User: The target is a DUF86 domain-containing protein, with this sequence: MRSQSLETDIAYLKDMVLYLDKAVAVLDKARRYNLPLDDDMVVDSIAMNLGQVGEQLSLGKLSEEVKQKYSDRINWVQIKGFRNFIYHNYSNLNFKIVEGILKESVPKTKESLYSIIRELEGEL

The starting minibinder is: SEEEIKKELREEAQGKAARILFAQEPGKKNYSAEEIEEIMERLAEAVDNDDDELVEKILEEVKNN

Backbone model:
């Protein structure tokens, strides 16, 4: 018996995608308007959105059932690590760190999240 | 200046580590926030000490976990 509805879990997964997209959008906007990429407002905005991705894995949000079921597709602990690392190291973040996260981790995480969302929506 | 060059080298090394550490690879070692912080500090110290060999060793350790 599920402790949480499937629709609620899908909503949290979609929120994770939303925040990943928002992080990328900050970078894209900064480039489009020729903002300094190492500007604290740019770096902090990207970091805040990346941290929100991990917030959806906090106790009481995305269910443990979904995390366990899909542990072979996505490293949930490492995603929560975005939030934990960012908040623990906020004053030491720099653009090269956030760019490093955006280059490979974000696209791979989005792909995995979409695959999980599609499978769960098929169970409705 | 030398200080500016060191800052850039530290950030480049840390960026490379972030790319590897936050890659989504199921089955790889899960690093705690504290472990990631230690890796970033070790990289910065290695850069400050001009220890290019240690920088590359740390990055390879992270890559090959």
């Amino acid at each position: 018996m599920r402790s949480q509805s499937l629709e609620t879990d899908i909503a949290y997964l979609k929120d994770m995608v939303l925040y990943l997209d928002k992080a990328v959008a900050v970078l894209d906007k900064a480039r489009r308007y020729n903002l300094p990429l190492d500007d604290d407002m740019v770096v902090d905005s990207i970091a805040m959105n990346l941290g929100q991705v991990g917030e959806q894995l906090s106790l009481g949000k995305l269910s443990e059932e979904v995390k366990q079921k899909y542990s072979d597709r996505i490293n949930w602990v490492q995603i929560k690590g975005f939030r934990n690392f960012i908040y623990h190291n906020y004053s030491n973040l720099n653009f090269k760190i956030v760019e490093g996260i955006l280059k490979e981790s974000v696209p791979k995480t989005k792909e995995s999240l979409y695959s999980i969302i599609r499978e769960l929506e098929g169970e409705l | 200046s030398e200080e500016e060059i060191k800052k850039e080298l530290r950030e480049e090394a840390q960026g490379k580590a972030a790319r590897i550490l936050f890659a989504q690879e199921p089955g790889k070692k899960n690093y705690s926030a504290e472990e990631i912080e230690e890796i970033m500090e070790r990289l910065a110290e290695a850069v400050d000490n001009d220890d290019d060999e240690l920088v590359e060793k740390i990055l390879e350790e992270v890559k090959n976990n």

All structures and binding outcomes here are computed predictions, and none comes from an experiment.

Does Gly15Tyr in the binder improve binding to the target?

Advisor: No, it is predicted to make binding worse. Gly15, in the binder's first helix, only grazes the target's Lys96, Ile97 and Gly100. Tyrosine rests against target Lys96, Glu99 and Gly100, but contacts shift in the second helix, where binder Ala33 leaves target Asn84 and binder Met40 leaves target Phe85. The bulky ring may nudge the whole binder out of position. The starting design remains our reference, the best so far and the basis for the next change.

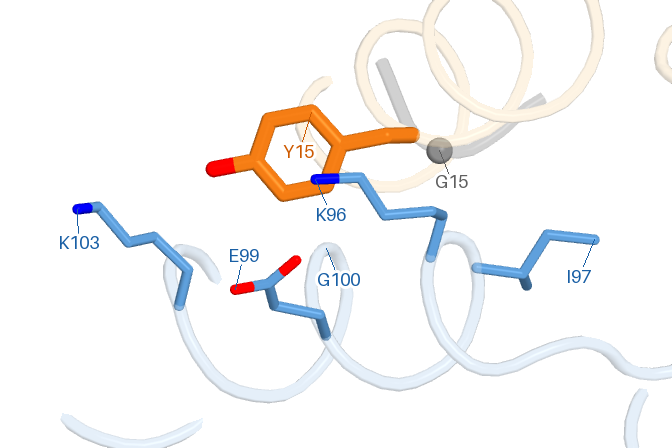
Gly15Tyr is shown with the old residue in gray, the new one in orange, and target Lys96, Ile97, Glu99, Gly100 and Lys103 in blue. In every panel, a dashed line is a polar contact in that particular model; some don't hold up in repeat predictions, and the text doesn't count them.

User: Is binding preserved, improved or reduced following Ala18Glu?

Advisor: Greatly reduced, according to the prediction. Ala18, in the first helix, sits against the target's Ile97. With glutamate there is no reliable model of the complex, so its contacts are unknown. A longer, charged side chain probably fits poorly against this hydrophobic surface. Alanine stays.

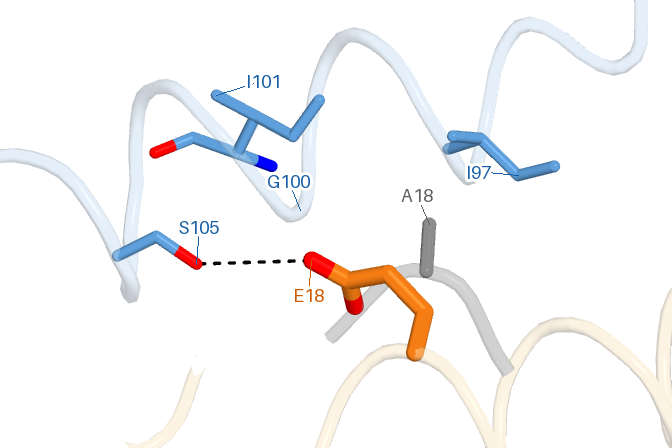
Ala18Glu is shown with target Ile97, Gly100, Ile101 and Ser105.

User: Claim: the Arg19Gln design is a better binder than the reference. Agree or disagree?

Advisor: Agree, it is predicted to bind better. Arg19, in the first helix, lies against target Gly100 and forms a salt bridge with Glu104, but it also brings a positive charge close to the target's Lys103. Glutamine keeps the packing, hydrogen bonds to Glu104 and adds a backbone hydrogen bond with target Ser105. Relief from repulsion plausibly outweighs the lost salt bridge. This design becomes the reference.

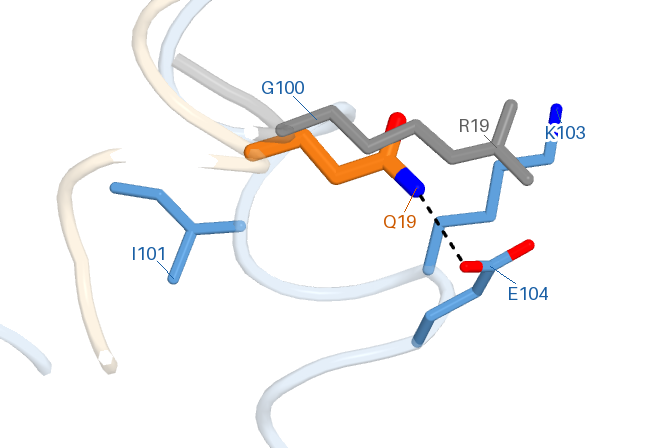
Arg19Gln is shown with target Gly100, Ile101, Lys103 and Glu104.

User: Would you expect Glu25Trp to help this binder engage the target?

Advisor: No, it is expected to hinder engagement severely. Glu25, in the loop between the binder's first two helices, makes a backbone hydrogen bond with target Asn75 and a salt bridge with Lys108. Tryptophan loses both and only brushes target Arg73 and Asn75, while binder Gln24 loses contact with target Gln78. The large ring seems to find nothing to replace those polar links. Glutamate stays.

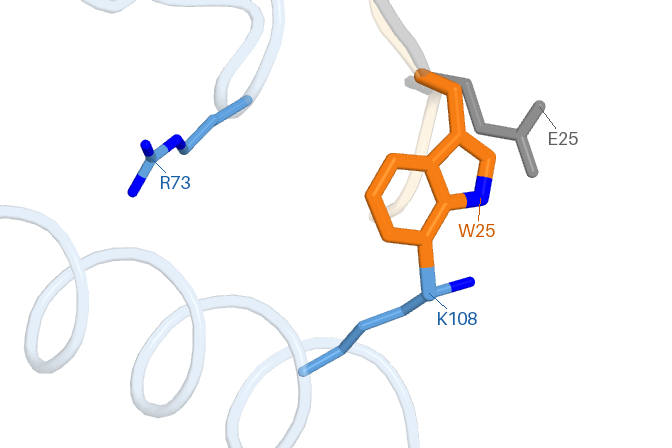
Glu25Trp is shown with target Arg73 and Lys108.

User: Would the binder bind better or worse after Ala33Ser?

Advisor: Neither, predicted binding is similar. Ala33, in the second helix, touches the target's Asn84 and Phe85. Serine keeps those contacts and adds hydrogen bonds to target His88 and the backbone of Phe85. These may only repay the cost of taking a hydroxyl group out of water. The reference keeps alanine.

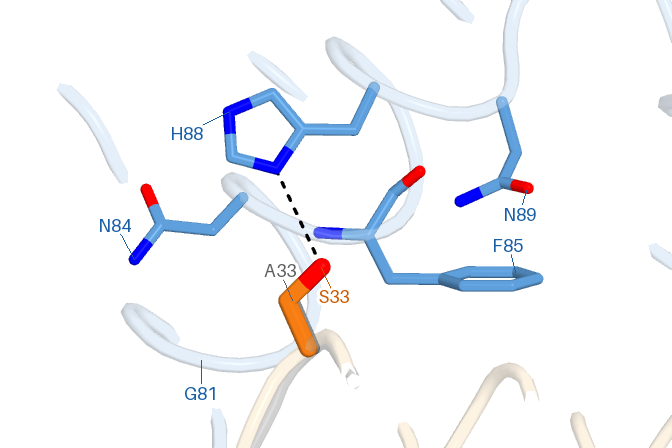
Ala33Ser is shown with target Gly81, Asn84, Phe85, His88 and Asn89.

User: Does Asn30Ser+Glu37Lys improve binding?

Advisor: Yes, the predicted improvement is large. In the loop, Ser30 hydrogen bonds to target Asn75 and touches Val77, just as asparagine does. In the second helix, Lys37 lies against target Phe85 and Asn89, just as glutamate does.

Elsewhere, binder Phe22 reaches target Val53 and binder Lys28 gains a backbone hydrogen bond with Asn75. Meanwhile, binder Ala18 leaves target Phe82 and binder Gln19 loses its bond with target Ser105. The loop may settle more comfortably, but these shifts do not clearly explain so large a gain, and neither change can be credited alone. Both go into the new reference.

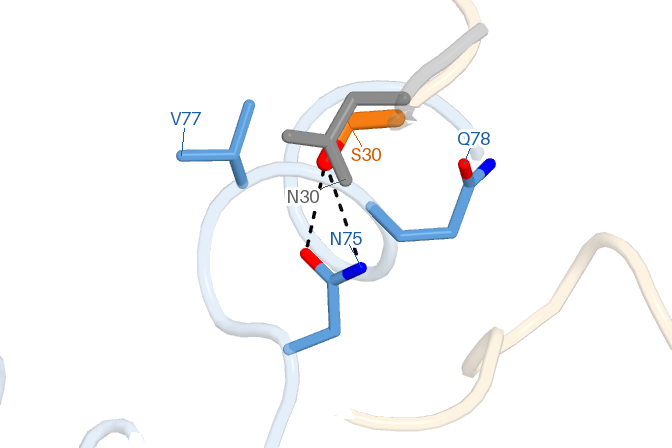
Asn30Ser is shown with target Asn75, Val77 and Gln78.

User: Is binding preserved, improved or reduced following Phe22Asp?

Advisor: Predicted binding is sharply reduced. Phe22, near the end of the first helix, occupies a mostly hydrophobic pocket formed by the target's Leu20, Leu50, Val53, Phe82, Ile101 and Ser105. The aspartate design cannot be placed on the target with any certainty. Burying a negative charge in such greasy surroundings is probably costly. The change is dropped.

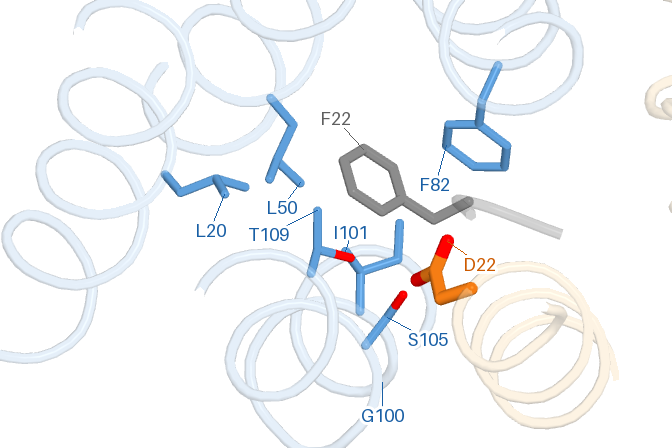
Phe22Asp is laid onto the earlier design's pose, with target Leu20, Leu50, Phe82, Ile101 and Ser105 among the residues drawn.

User: Claim: the Ile36Leu design binds better than the reference. Agree or disagree?

Advisor: Disagree; it is predicted to bind worse. Ile36, in the second helix, rests on the target's Phe82 and Phe85. Leucine touches the same rings, and binder Gln19 even regains its backbone hydrogen bond with target Ser105, so the contacts do not explain the loss. Isoleucine's shape may simply fit better, and it stays.

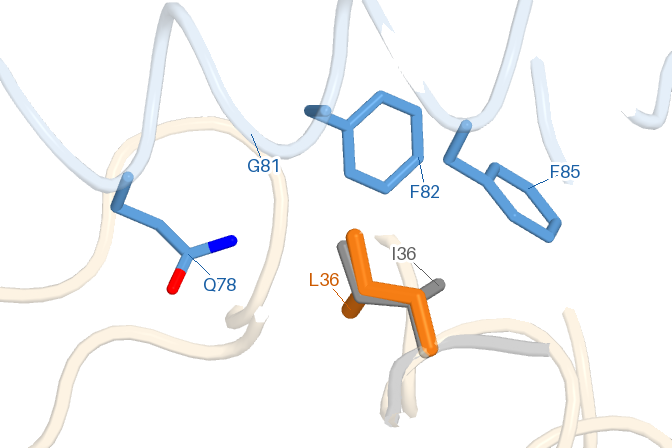
Ile36Leu is shown with target Gln78, Gly81, Phe82 and Phe85.

User: Would you expect Phe22Ser to help engagement?

Advisor: No, modelled engagement seems unaffected. Of phenylalanine's partners in the target pocket, serine keeps only Phe82 and Ile101. Binder Ala18, Leu21 and Ala23 also lose their respective links to target Ile101, Gln78 and Ile79. The contacts do not explain why this costs so little. It does suggest that aspartate's problem here is its charge more than the missing ring. The reference keeps phenylalanine.

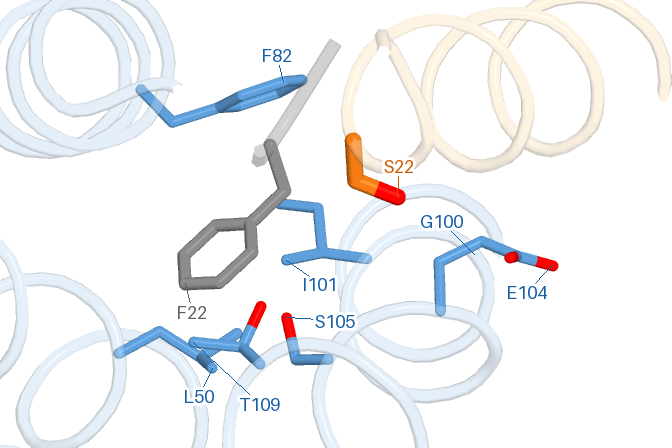
Phe22Ser is shown with target residues including Leu50, Phe82, Ile101 and Ser105.

User: Would the binder bind better or worse after Pro26His?

Advisor: Worse, the prediction suggests. Pro26, in the loop, nestles against the target's own loop at Asp72, Arg73 and Ile74. Histidine hydrogen bonds to the backbone of Asp72 but packs against that residue alone. Binder Ala18, Gln19 and Phe22 also lose packing with target Ile101, Glu104 and Leu20, respectively. Proline's rigidity may hold the loop in a shape that helps seat the first helix. Proline stays.

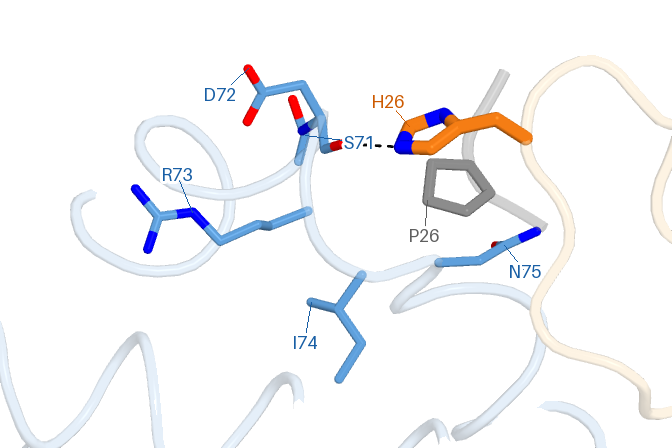
Pro26His is shown with target Ser71, Asp72, Arg73, Ile74 and Asn75.

User: Does Gln14Lys+Ala23Leu improve binding?

Advisor: No, it makes predicted binding much worse. Both positions are in the first helix. Gln14 hydrogen bonds to target Asn94 and touches Ile97, whereas lysine keeps only the Ile97 contact. Ala23 sits against target Ile79, whereas leucine meets target Lys108 and Thr109 instead. Among other shifts, binder Phe22 loses target Val53. The lost hydrogen bond, the added bulk or both could be responsible. Neither change is kept.

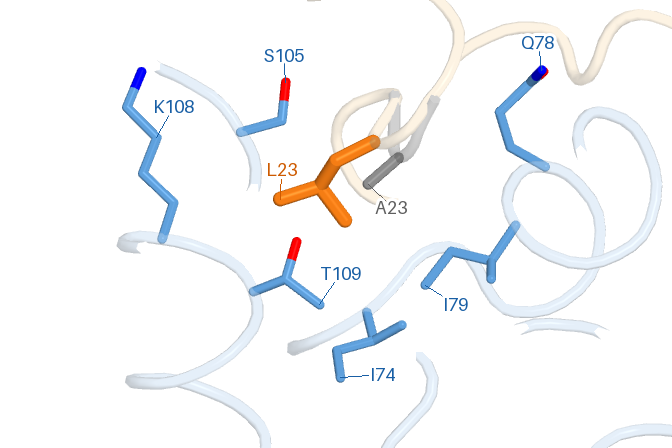
Ala23Leu is shown with target residues including Gln78, Ile79, Lys108 and Thr109.

User: Is binding preserved, improved or reduced following Ile36Val?

Advisor: Reduced, in the prediction. Isoleucine spans the target's Phe82 and Phe85, while the shorter valine reaches only Phe85. Since leucine reaches both and also falls behind, this spot seems to favor isoleucine's particular combination of length and branching. The reference is unchanged.

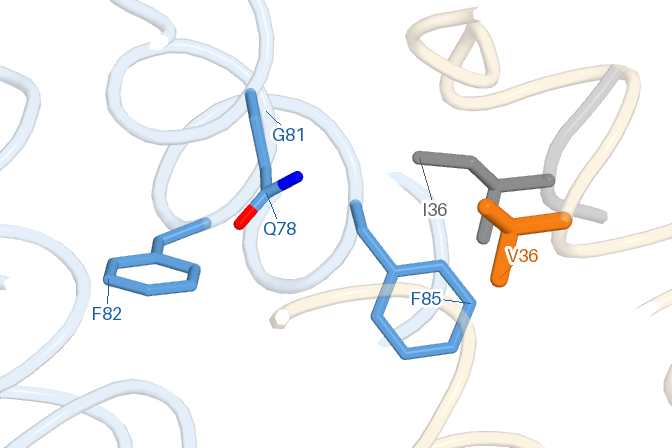
Ile36Val is shown with target Gln78, Gly81, Phe82 and Phe85.

User: Claim: the Gln24Gly design is a better binder than the reference. Agree or disagree?

Advisor: Agree, its computed binding is better. Gln24, at the start of the loop, leans on the target's Gln78. Glycine hardly contacts that residue, but binder Tyr31 now packs against it. Removing the side chain may make room, or glycine's flexible backbone may ease the turn out of the helix. This design becomes the reference.

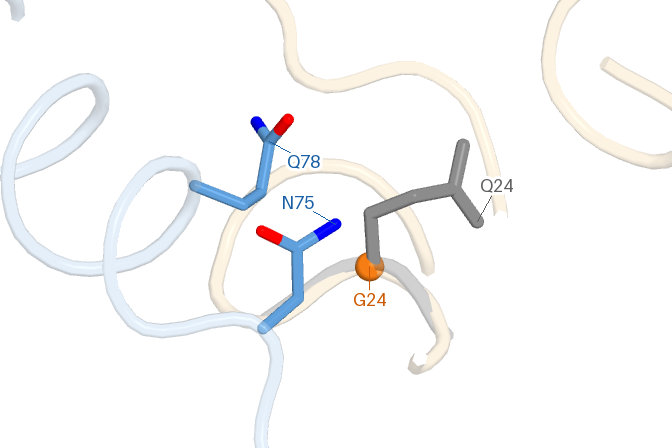
Gln24Gly is shown with target Asn75 and Gln78.

User: Would you expect Glu12Asp to help the binder engage the target?

Advisor: No, predicted engagement is about the same. Either acid at this first-helix position forms a salt bridge with the target's Lys96, so the shorter one apparently reaches well enough. Binder Glu25 loses its salt bridge with target Lys108 at no evident cost, which hints that tryptophan's penalty at position 25 involves more than that bridge. The reference keeps Glu12.

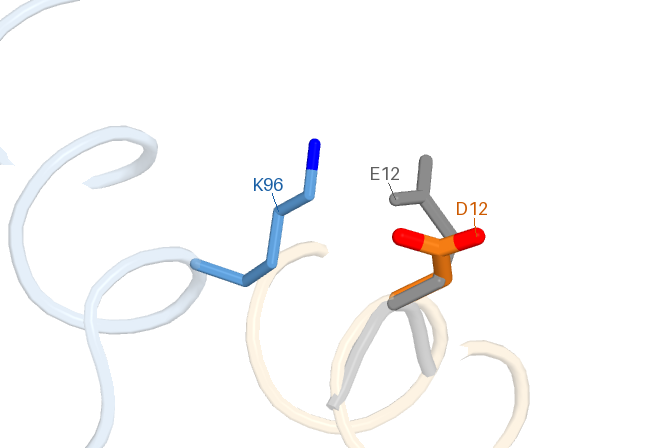
Glu12Asp is shown with target Lys96.

User: Would binding be better or worse after Lys37Thr?

Advisor: Neither, it is expected to be similar. Lysine lies along the target's Phe85 and Asn89, while threonine keeps the Phe85 contact and hydrogen bonds to Asn89. A positive charge therefore seems unnecessary here. With no clear gain, lysine stays.

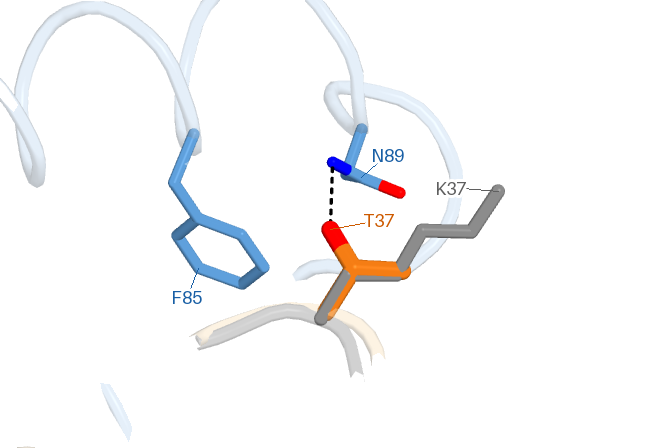
Lys37Thr is shown with target Phe85 and Asn89.

User: Does Glu11Asn+Lys37Asn improve binding?

Advisor: No, the pair is predicted to be roughly neutral. In the first helix, Asn11 keeps glutamate's contacts with target Asn94 and Lys96 and adds a hydrogen bond to Asn94. Binder Asn37 keeps lysine's contacts with target Phe85 and Asn89 and adds a hydrogen bond to target Asn92. Such bonds may gain little where water competes for them, though the two changes could also offset each other. Neither is carried forward.

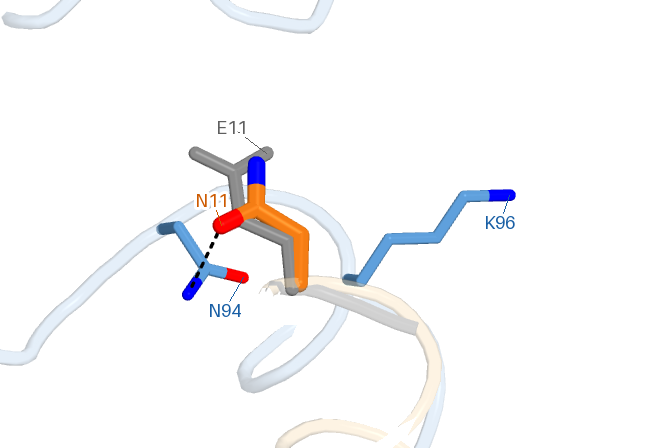
Glu11Asn is shown with target Asn94 and Lys96.

User: Which design is best overall?

Advisor: The one carrying Arg19Gln+Gln24Gly+Asn30Ser+Glu37Lys. It is predicted to bind far better than the starting design, and its interface is modelled with confidence.

Its sequence is: SEEEIKKELREEAQGKAAQILFAGEPGKKSYSAEEIKEIMERLAEAVDNDDDELVEKILEEVKNN

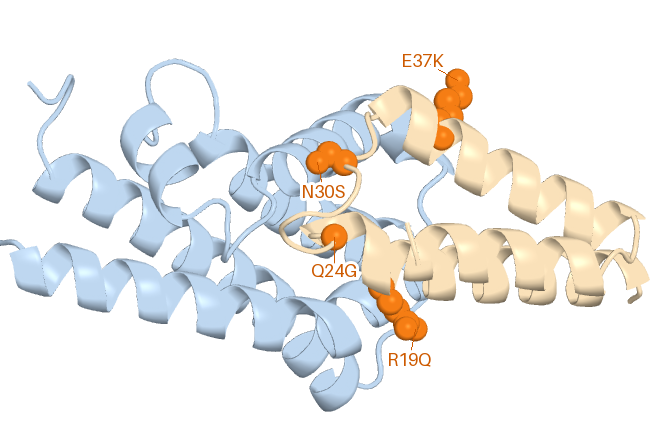
The whole final complex is shown with the target in pale blue, the binder in pale orange, and side chains that differ from the start as orange spheres.

User: What does this target want from a binder?

Advisor: The predictions favor a closely fitted hydrophobic center. Binder Ala18 sits against target Ile97 and Ile101, and binder Ile36 spans target Phe82 and Phe85, flanked by the binder's Leu21 and Met40. Binder Phe22 fills the neighboring pocket, although serine is tolerated there.

Around that center, they favor neutral Gln19 over arginine near the target's Lys103 and Glu104. In the binder's loop they favor glycine at 24, glutamate at 25 and proline at 26, along the target's stretch from Asp72 to Gln78. Binder Ser30 and Lys37 are supported only as a pair, and position 37 accepts other polar side chains. Either acid suits position 12, opposite target Lys96, and either alanine or serine suits position 33.

The predictions argue against an acid at binder position 18 or 22, tyrosine in place of Gly15, tryptophan at 25, histidine at 26, and Gln14Lys+Ala23Leu together. At position 36, even leucine and valine weaken predicted binding. Overall, they favor preserving the close fit and keeping charge off the hydrophobic surface over collecting extra hydrogen bonds at the rim.